# Designing a minibinder against the RNA-binding protein KhpA

Target, KhpA from the Terrabacteria group (possibly a single domain): MKAFVEFVVRSVATRPEAVQVEEAEEAGVRVFRIRVAPEDVGRVIGRQGQVIQAMRTILRAVAARRGERVQVELAQEQPS

Starting binder, 76 residues: SKIIKDVLIILAIILAKASDESEDVVKKFRKYVRRVDDDDDVDDDDVDDILEVIRRFGGKIDPEILEILLEVLKLQ

The predicted pose of the binder on its target:
Amino acid sequence: MKAFVEFVVRSVATRPEAVQVEEAEEAGVRVFRIRVAPEDVGRVIGRQGQVIQAMRTILRAVAARRGERVQVELAQEQPS
Amino acid sequence: SKIIKDVLIILAIILAKASDESEDVVKKFRKYVRRVDDDDDVDDDDVDDILEVIRRFGGKIDPEILEILLEVLKLQ
């Protein structure tokens, strides 16, 4: 699952070398935290959130098949 | 139901990176995404079309990513 997140995020990023995906386990939930260059945050989210939501939906489906729970978080602060 | 739409979005991104043909591929995937958005149901024909595109461009897709996408599609 981590490699999937890394690949998608690096595919949309203009600075793929700045992409960091951290995997953690918190209360039985696998959490993927994404860090990207500030100019790439909008690219990872996509129009109307379509990119980040697509990654979350796919990962949740895979995790559910495996009996696991997953969360994907963009570590960029998005205060608005 | 939303799964197929989201698979198409990810595929469009991956294929756009891999090729200048990305506009035609994205347009094709947008047609399927719009169909899924209007209907909550996905036919076996829609899944087969997606699999055929994946097979055709699979050499451009990371094998691990392809495996994840195929695993999700098998839930259909």
């Amino acid at each position: 699952m981590k490699a999937f997140v890394e690949f998608v995020v690096r595919s949309v990023a203009t600075r793929p070398e700045a992409v960091q995906v951290e995997e953690a386990e918190e209360a039985g939930v696998r959490v993927f935290r994404i860090r990207v260059a500030p100019e790439d945050v909008g690219r990872v989210i996509g129009r109307q959130g379509q990119v980040i939501q697509a990654m979350r939906t796919i990962l949740r489906a895979v995790a559910a098949r495996r009996g696991e729970r997953v969360q994907v978080e963009l570590a960029q602060e998005q205060p608005s | 139901s939303k799964i197929i739409k989201d698979v198409l979005i990810i595929l469009a991104i991956i294929l756009a990176k891999a090729s200048d043909e990305s506009e035609d591929v994205v347009k094709k995937f947008r047609k399927y995404v719009r169909r899924v958005d209007d209907d909550d149901d996905v036919d076996d024909d829609d899944v087969d079309d997606i699999l055929e595109v994946i097979r055709r461009f699979g050499g451009k897709i990371d094998p691990e990513i392809l495996e994840i996408l195929l695993e999700v599609l098998k839930l259909q």

The site was a largely helical face of KhpA. Its hydrophobic core included Phe4, Phe7, Val8, Ala54 and Ile58, with positively charged Arg65 and Arg66 at one edge. The starting binder met it with helices 1 and 4.

All structures and binding outcomes here are computed predictions, with no measured affinities behind them. Each step was built on, and compared with, the baseline, meaning the best design up to that point.

## Step 1: Asp6 to Asn, Ala12 to Ile, Asp62 to Pro

For these three substitutions, the predicted binding verdict was favorable, and they entered the baseline. In helix 1, Asn6 stayed against target Ala54, Thr57 and Ile58, though it lost the aspartate's hydrogen bond to Thr57. Loop residue 62, previously out of contact, now met target Phe7, and binder Ile3 reached target Ile58. Position 12 remained off the interface. A proline ring suits an aromatic neighbor better than a carboxylate does, which may have helped, but no substitution was tested alone.

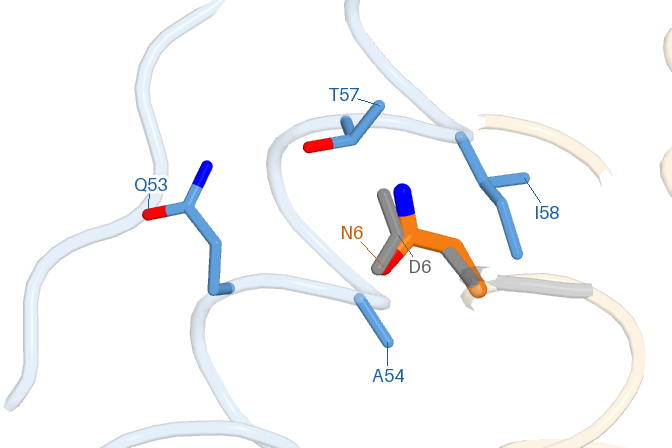
Asp6 to Asn near target Gln53, Ala54, Thr57 and Ile58, with the old side chain gray, the new one orange and the target's residues blue. The close-ups each come from a single predicted structure, whose polar contacts are dashed; the discussion ignores those that don't recur across predictions.

## Step 2: Ile14 to Arg, Glu71 to Arg

Once both arginines were introduced, predicted binding weakened sharply, and the baseline stood. Ile14 in helix 1 had rested on target Phe7, while Glu71 in helix 4 had formed a salt bridge with target Arg66. The variant could not be placed reliably, so its contacts are unknown. Charge on a hydrophobic patch and repulsion between arginines are both plausible causes.

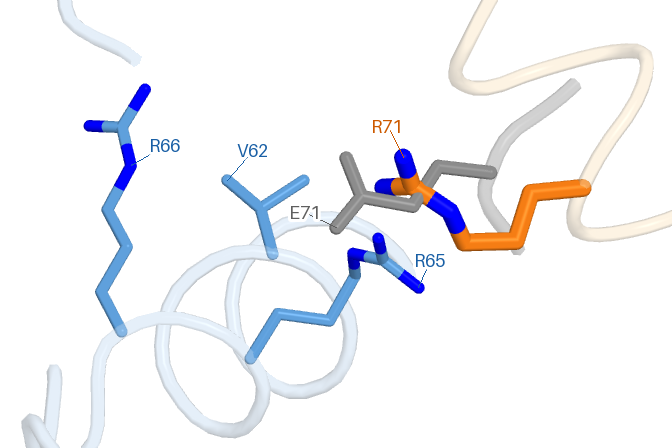
Glu71 to Arg beside target Val62, Arg65 and Arg66.

## Step 3: Asn6 to Met, Ile10 to Met, Glu71 to Arg

With this trio in place, the binder was predicted to fall far short of the baseline and was dropped. Again, no trustworthy binding arrangement emerged. Ile10 had occupied the center of the site, against target Phe4, Val8, Ala54 and Ile58, with Asn6 a helical turn away. The repeated charge reversal at 71 was a suspect, although the longer methionines could also have disturbed the fit.

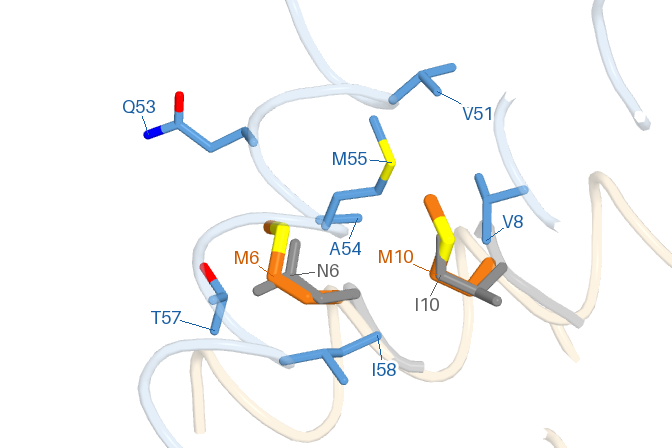
Ile10 to Met and Asn6 to Met near target Val8, Ala54, Thr57 and Ile58.

## Step 4: Ile10 to Met, Pro62 to Gln

These substitutions rendered the modelled binder less sticky, and neither was kept. Met10 reached the same target residues as isoleucine, but Gln62 only grazed target Phe7, and binder Ile3 left target Thr57 and Ile58. Losing the proline's contact could explain the decline, as could the greater flexibility of methionine.

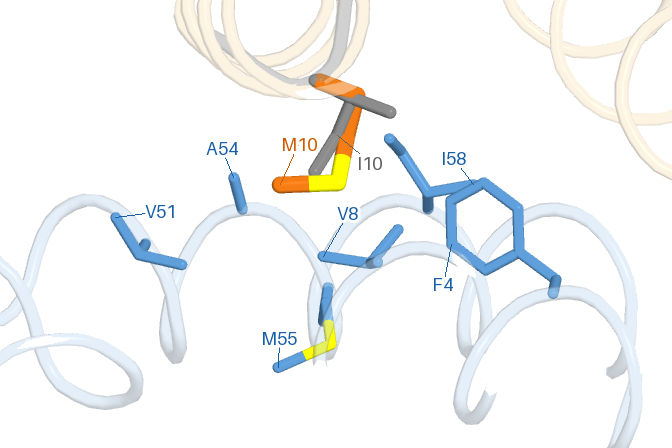
Ile10 to Met among target Phe4, Val8, Ala54 and Ile58.

## Step 5: Ile65 to Val, Val72 to Ala

With this pair, the binder was predicted to grip better, and it became the baseline. In helix 4, Val65 retained target Phe4 and Phe7, while Ala72 only brushed target Ile58 and Val62, giving up the valine's firmer contact with Ile58. Binder Ile68 gained target Leu59 and binder Leu69 gained target Phe4, although binder Ile3 lost its contacts. The smaller side chains may have let helix 4 settle more snugly.

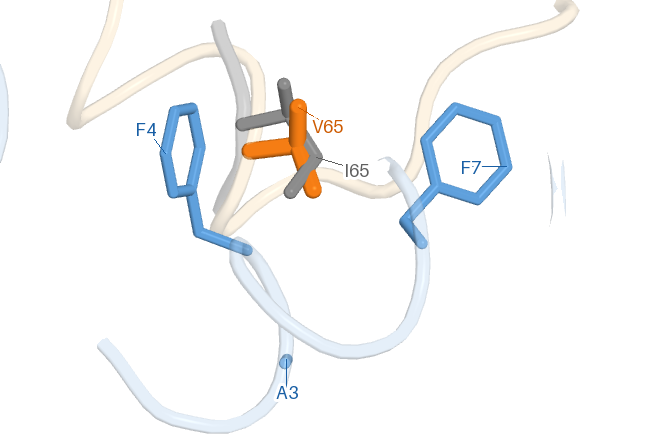
Ile65 to Val beside target Ala3, Phe4 and Phe7.

## Step 6: Val7 to Ser, Glu71 to Leu

The short version for this pair was much worse predicted binding, so it was discarded. Leu71 still touched target Val62 but could not form the salt bridge to Arg66. The binder shifted: Ser7, whose valine predecessor had met target Ile58, took over Ala54, Thr57 and Ile58 from binder Asn6. Binder Ile4, Leu8 and Ile10 found new contacts, which apparently did not offset the lost charge pair or the polar side chain against Ile58.

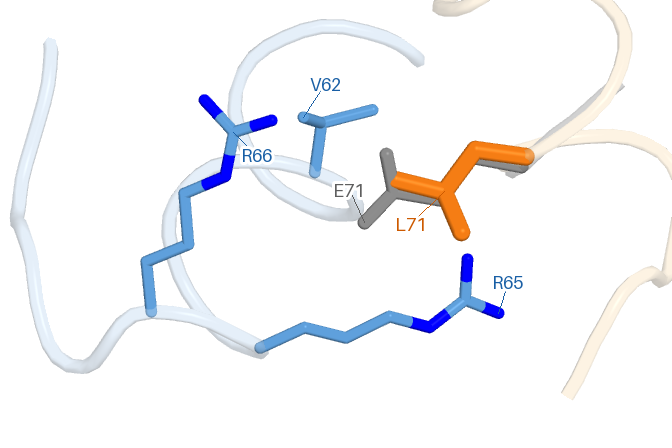
Glu71 to Leu beside target Val62, Arg65 and Arg66.

## Step 7: Ala16 to Pro, Val36 to Ile

The computed verdict on these two was favorable, and both were carried forward. Neither position, in helices 1 and 2 respectively, touched the target steadily before or after, but binder Ile14 gained target Val8. Proline usually bends or breaks a helix and might have repositioned this stretch; the contacts did not settle the cause.

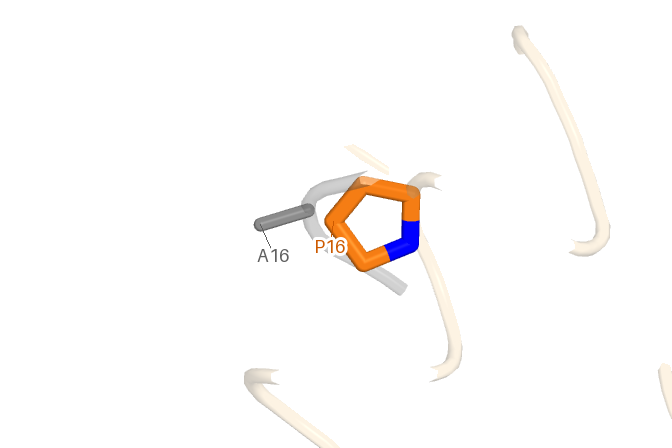
Ala16 to Pro, with no target residue close enough to be drawn.

## Step 8: Asp41 to Val, Glu67 to Asp

When these were introduced, predicted binding stayed about the same, as did the baseline. Loop position 41 remained off the interface. In helix 4, the shorter Asp67 lost the glutamate's salt bridge to target Arg66, suggesting that this bridge contributed little.

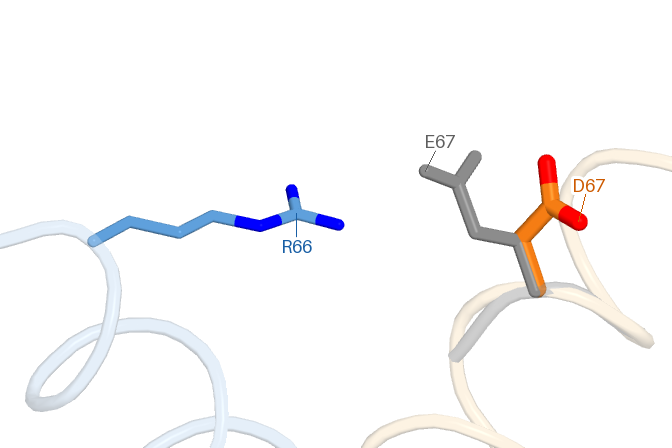
Glu67 to Asp near target Arg66.

## Step 9: Glu67 to Asp, Lys74 to Ser

With both in place, the modelled binder appeared to match the baseline and was not adopted. The bridge from position 67 disappeared again, as did Lys74's glancing contact with target Arg65, which binder Glu71 now leaned against. Both altered positions seemed peripheral.

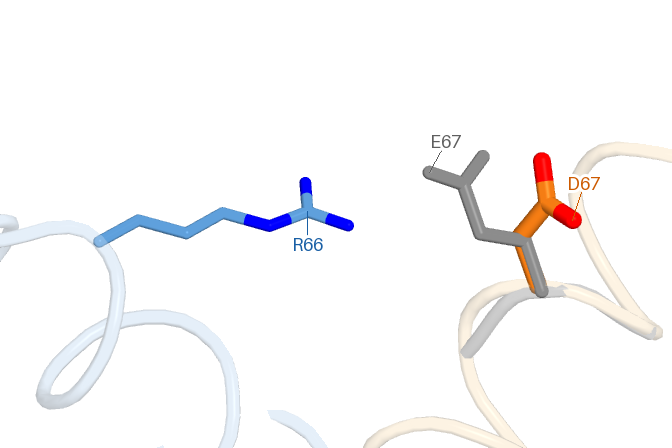
Glu67 to Asp, shown with target Arg66.

## Step 10: Ile9 to Leu, Ile13 to Trp

This pair left the binder no more or less sticky in the prediction, and the baseline held. Leu9 gave up target Ala54 and only skimmed Gln50. The bulky Trp13 kept target Val12 and Val51, lost Ser11 and reached Gln50 and Ala54. Binder Lys17 gained a hydrogen bond to the backbone of target Ser11, while binder Val7 lost target Ile58. Gains and losses may have cancelled.

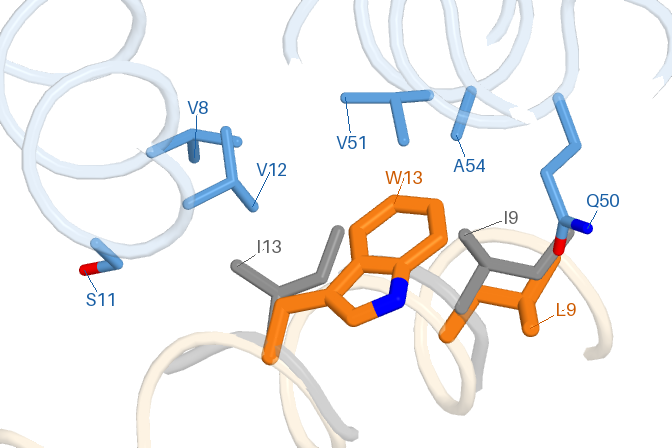
Ile13 to Trp and Ile9 to Leu near target Ser11, Val12, Gln50, Val51 and Ala54.

## Step 11: Lys2 to Arg, Glu67 to Gln

With these, the binder's predicted grip was about the same, and neither was retained. Position 2 stayed clear of the target. Neutral Gln67 traded the salt bridge for a faint contact with target Arg66, further suggesting that the charge at 67 was dispensable.

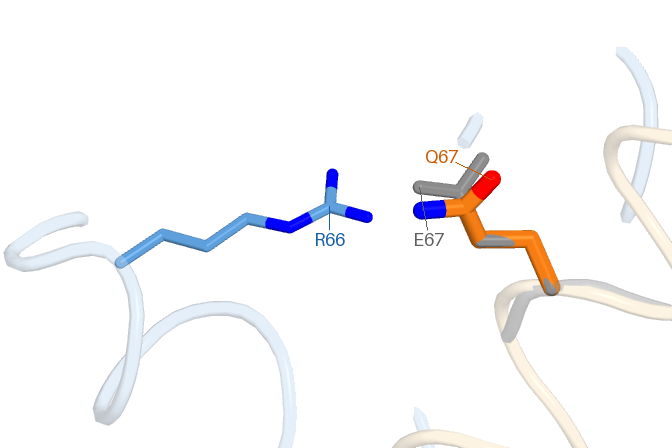
Glu67 to Gln near target Arg66.

## Step 12: Ile3 to Ala, Glu71 to Trp

In short, the prediction for this pair was worse binding, and it was set aside. Ala3 lost the contact with target Ile58 that Ile3 had by then regained. Trp71 spread over target Ala61, Val62 and Arg65, but the salt bridges from both 71 and 67 to Arg66 vanished. Binder Val7 and Leu75 also lost target Ile58 and Ala61 respectively, while binder Ile14 gained target Ser11. Aromatic bulk seemed a poor replacement for the acid, though Ala3 may share the blame.

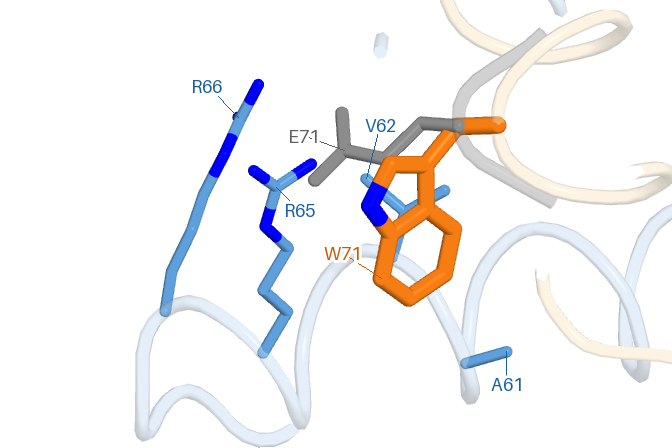
Glu71 to Trp beside target Ala61, Val62, Arg65 and Arg66.

## Step 13: Ile9 to Val, Ile10 to Val

The predicted verdict on the two valines was neutral, leaving the baseline unchanged. Val9 kept target Ala54. Val10 kept target Phe4 and exchanged Val8 and Ala54 for Ile58. Smaller branched hydrophobic side chains thus appeared tolerable here.

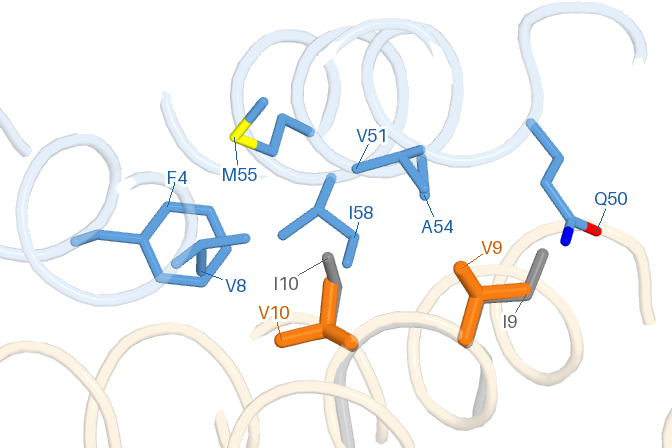
Ile10 to Val and Ile9 to Val near target Phe4, Val8, Ala54 and Ile58.

## Step 14: Val42 to Leu, Asp49 to Glu, Leu51 to Thr

Once these three were introduced, predicted binding improved, and all joined the baseline. Position 42 lay in a loop and the others in helix 3, with no steady target contact before or after. The contacts offered no explanation, though an effect on the binder's own fold is possible.

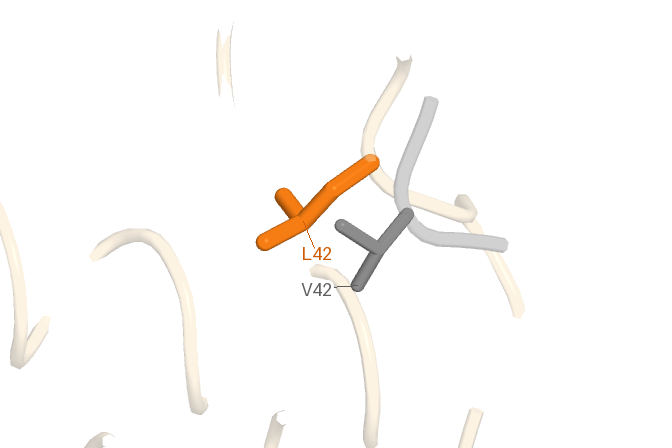
Val42 to Leu, with no target residue near enough to be shown.

## Step 15: Ile14 to Phe, Glu67 to Tyr

With both aromatics in place, the binder was predicted to underperform the baseline and was dropped. Phe14 kept target Phe7 but lost Val8, and Tyr67 only grazed target Arg66. Binder Ile10 and Leu69 left target Phe4, and binder Ile68 left target Leu59, although binder Lys17 gained its hydrogen bond to the target's Ser11 backbone. Since losing the bridge from 67 had been tolerated, crowding by Phe14 was the likelier cause, but it was not isolated.

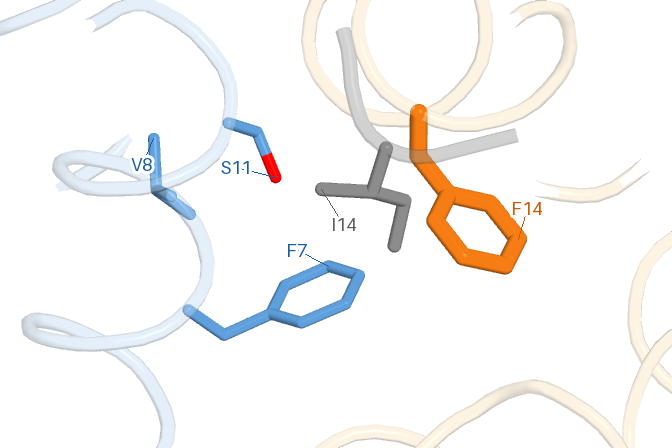
Ile14 to Phe beside target Phe7, Val8 and Ser11.

## Step 16: Ile50 to Val, Glu67 to Asp

These substitutions made the modelled binder stickier, and both were carried forward. Position 50 in helix 3 stayed off the interface, and Asp67 again gave up the bridge to target Arg66. Asp67 had appeared in two neutral steps, which hints at Val50 or the newer background, but the contacts did not explain the gain.

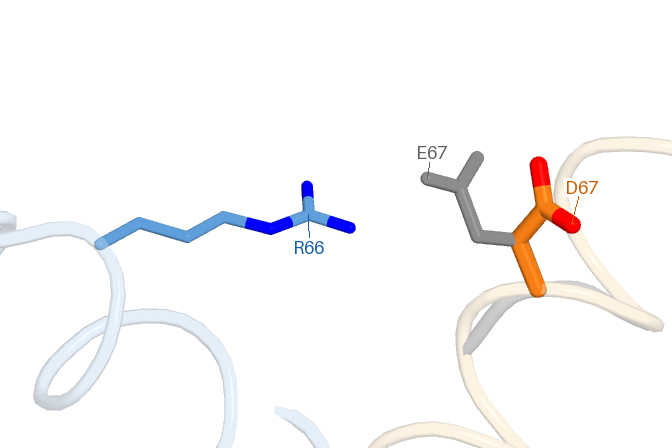
Glu67 to Asp in the vicinity of target Arg66.

## Step 17: Glu64 to Lys, Val65 to Ile, Leu75 to Ala

With these three, the predicted grip was far worse, and the baseline stood. Glu64 had lain against target Met1 and Ala3 and hydrogen-bonded to the Met1 backbone; Lys64 merely brushed Ala3. Ile65 kept target Phe4 and Phe7, but binder Ile68 lost target Leu59, undoing a gain from step 5. Ala75 kept target Arg65 but lost Ala61. New contacts, from binder Ile10 to target Ile58 and a salt bridge from binder Glu71 to target Arg65, apparently could not make up for loosening both ends of helix 4.

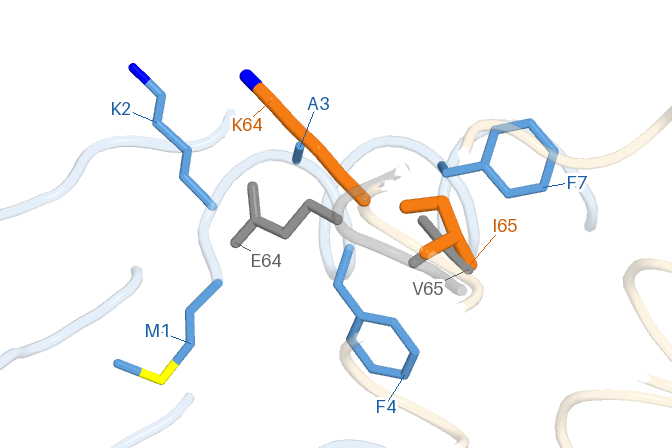
Val65 to Ile and Glu64 to Lys near target Met1, Ala3, Phe4 and Phe7.

## The final design

The best design came from step 16 and combined the substitutions of steps 1, 5, 7, 14 and 16. It was predicted to bind far better than the starting binder, with a confidently modelled interface.

Final sequence: SKIIKNVLIILIIILPKASDESEDVVKKFRKYVRRIDDDDDLDDDDVDEVTEVIRRFGGKIPPEVLDILLEALKLQ

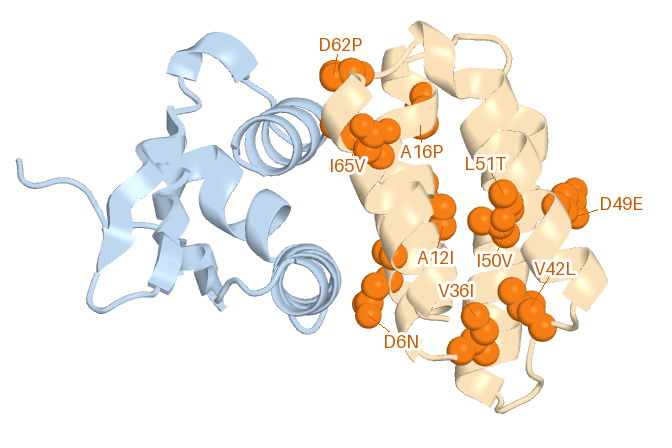
The whole final complex, with the target pale blue, the binder pale orange and side chains that differ from the start as orange spheres.

## What KhpA wants from a binder

Because substitutions always came in groups, these preferences are inferences. The predictions favored branched aliphatic side chains along binder helix 1: Val7 against target Ile58, Ile10 against Phe4, Val8 and Ala54, and Ile14 against Phe7 and Val8. Neutral Asn6 sat over target Ala54, Thr57 and Ile58, while positions 9 and 13 tolerated changes in size.

On the binder's other side, they favored Pro62 against target Phe7 and compact Val65 and Ala72, with Ile68 and Leu69 reaching target Phe4 and Leu75 covering target Ala61 and Arg65. They also favored acids at 64, by the target's N-terminus, and at 71, facing target Arg66. Every variant that replaced Glu71 was predicted to bind worse, whereas the salt bridge from 67 was expendable.

The predictions argued against positive charge at binder positions 14, 64 and 71, methionine at 10, serine at 7 and an aromatic ring at 14. Some predicted gains came with substitutions outside the interface, so the binder's noncontacting positions also deserve attention.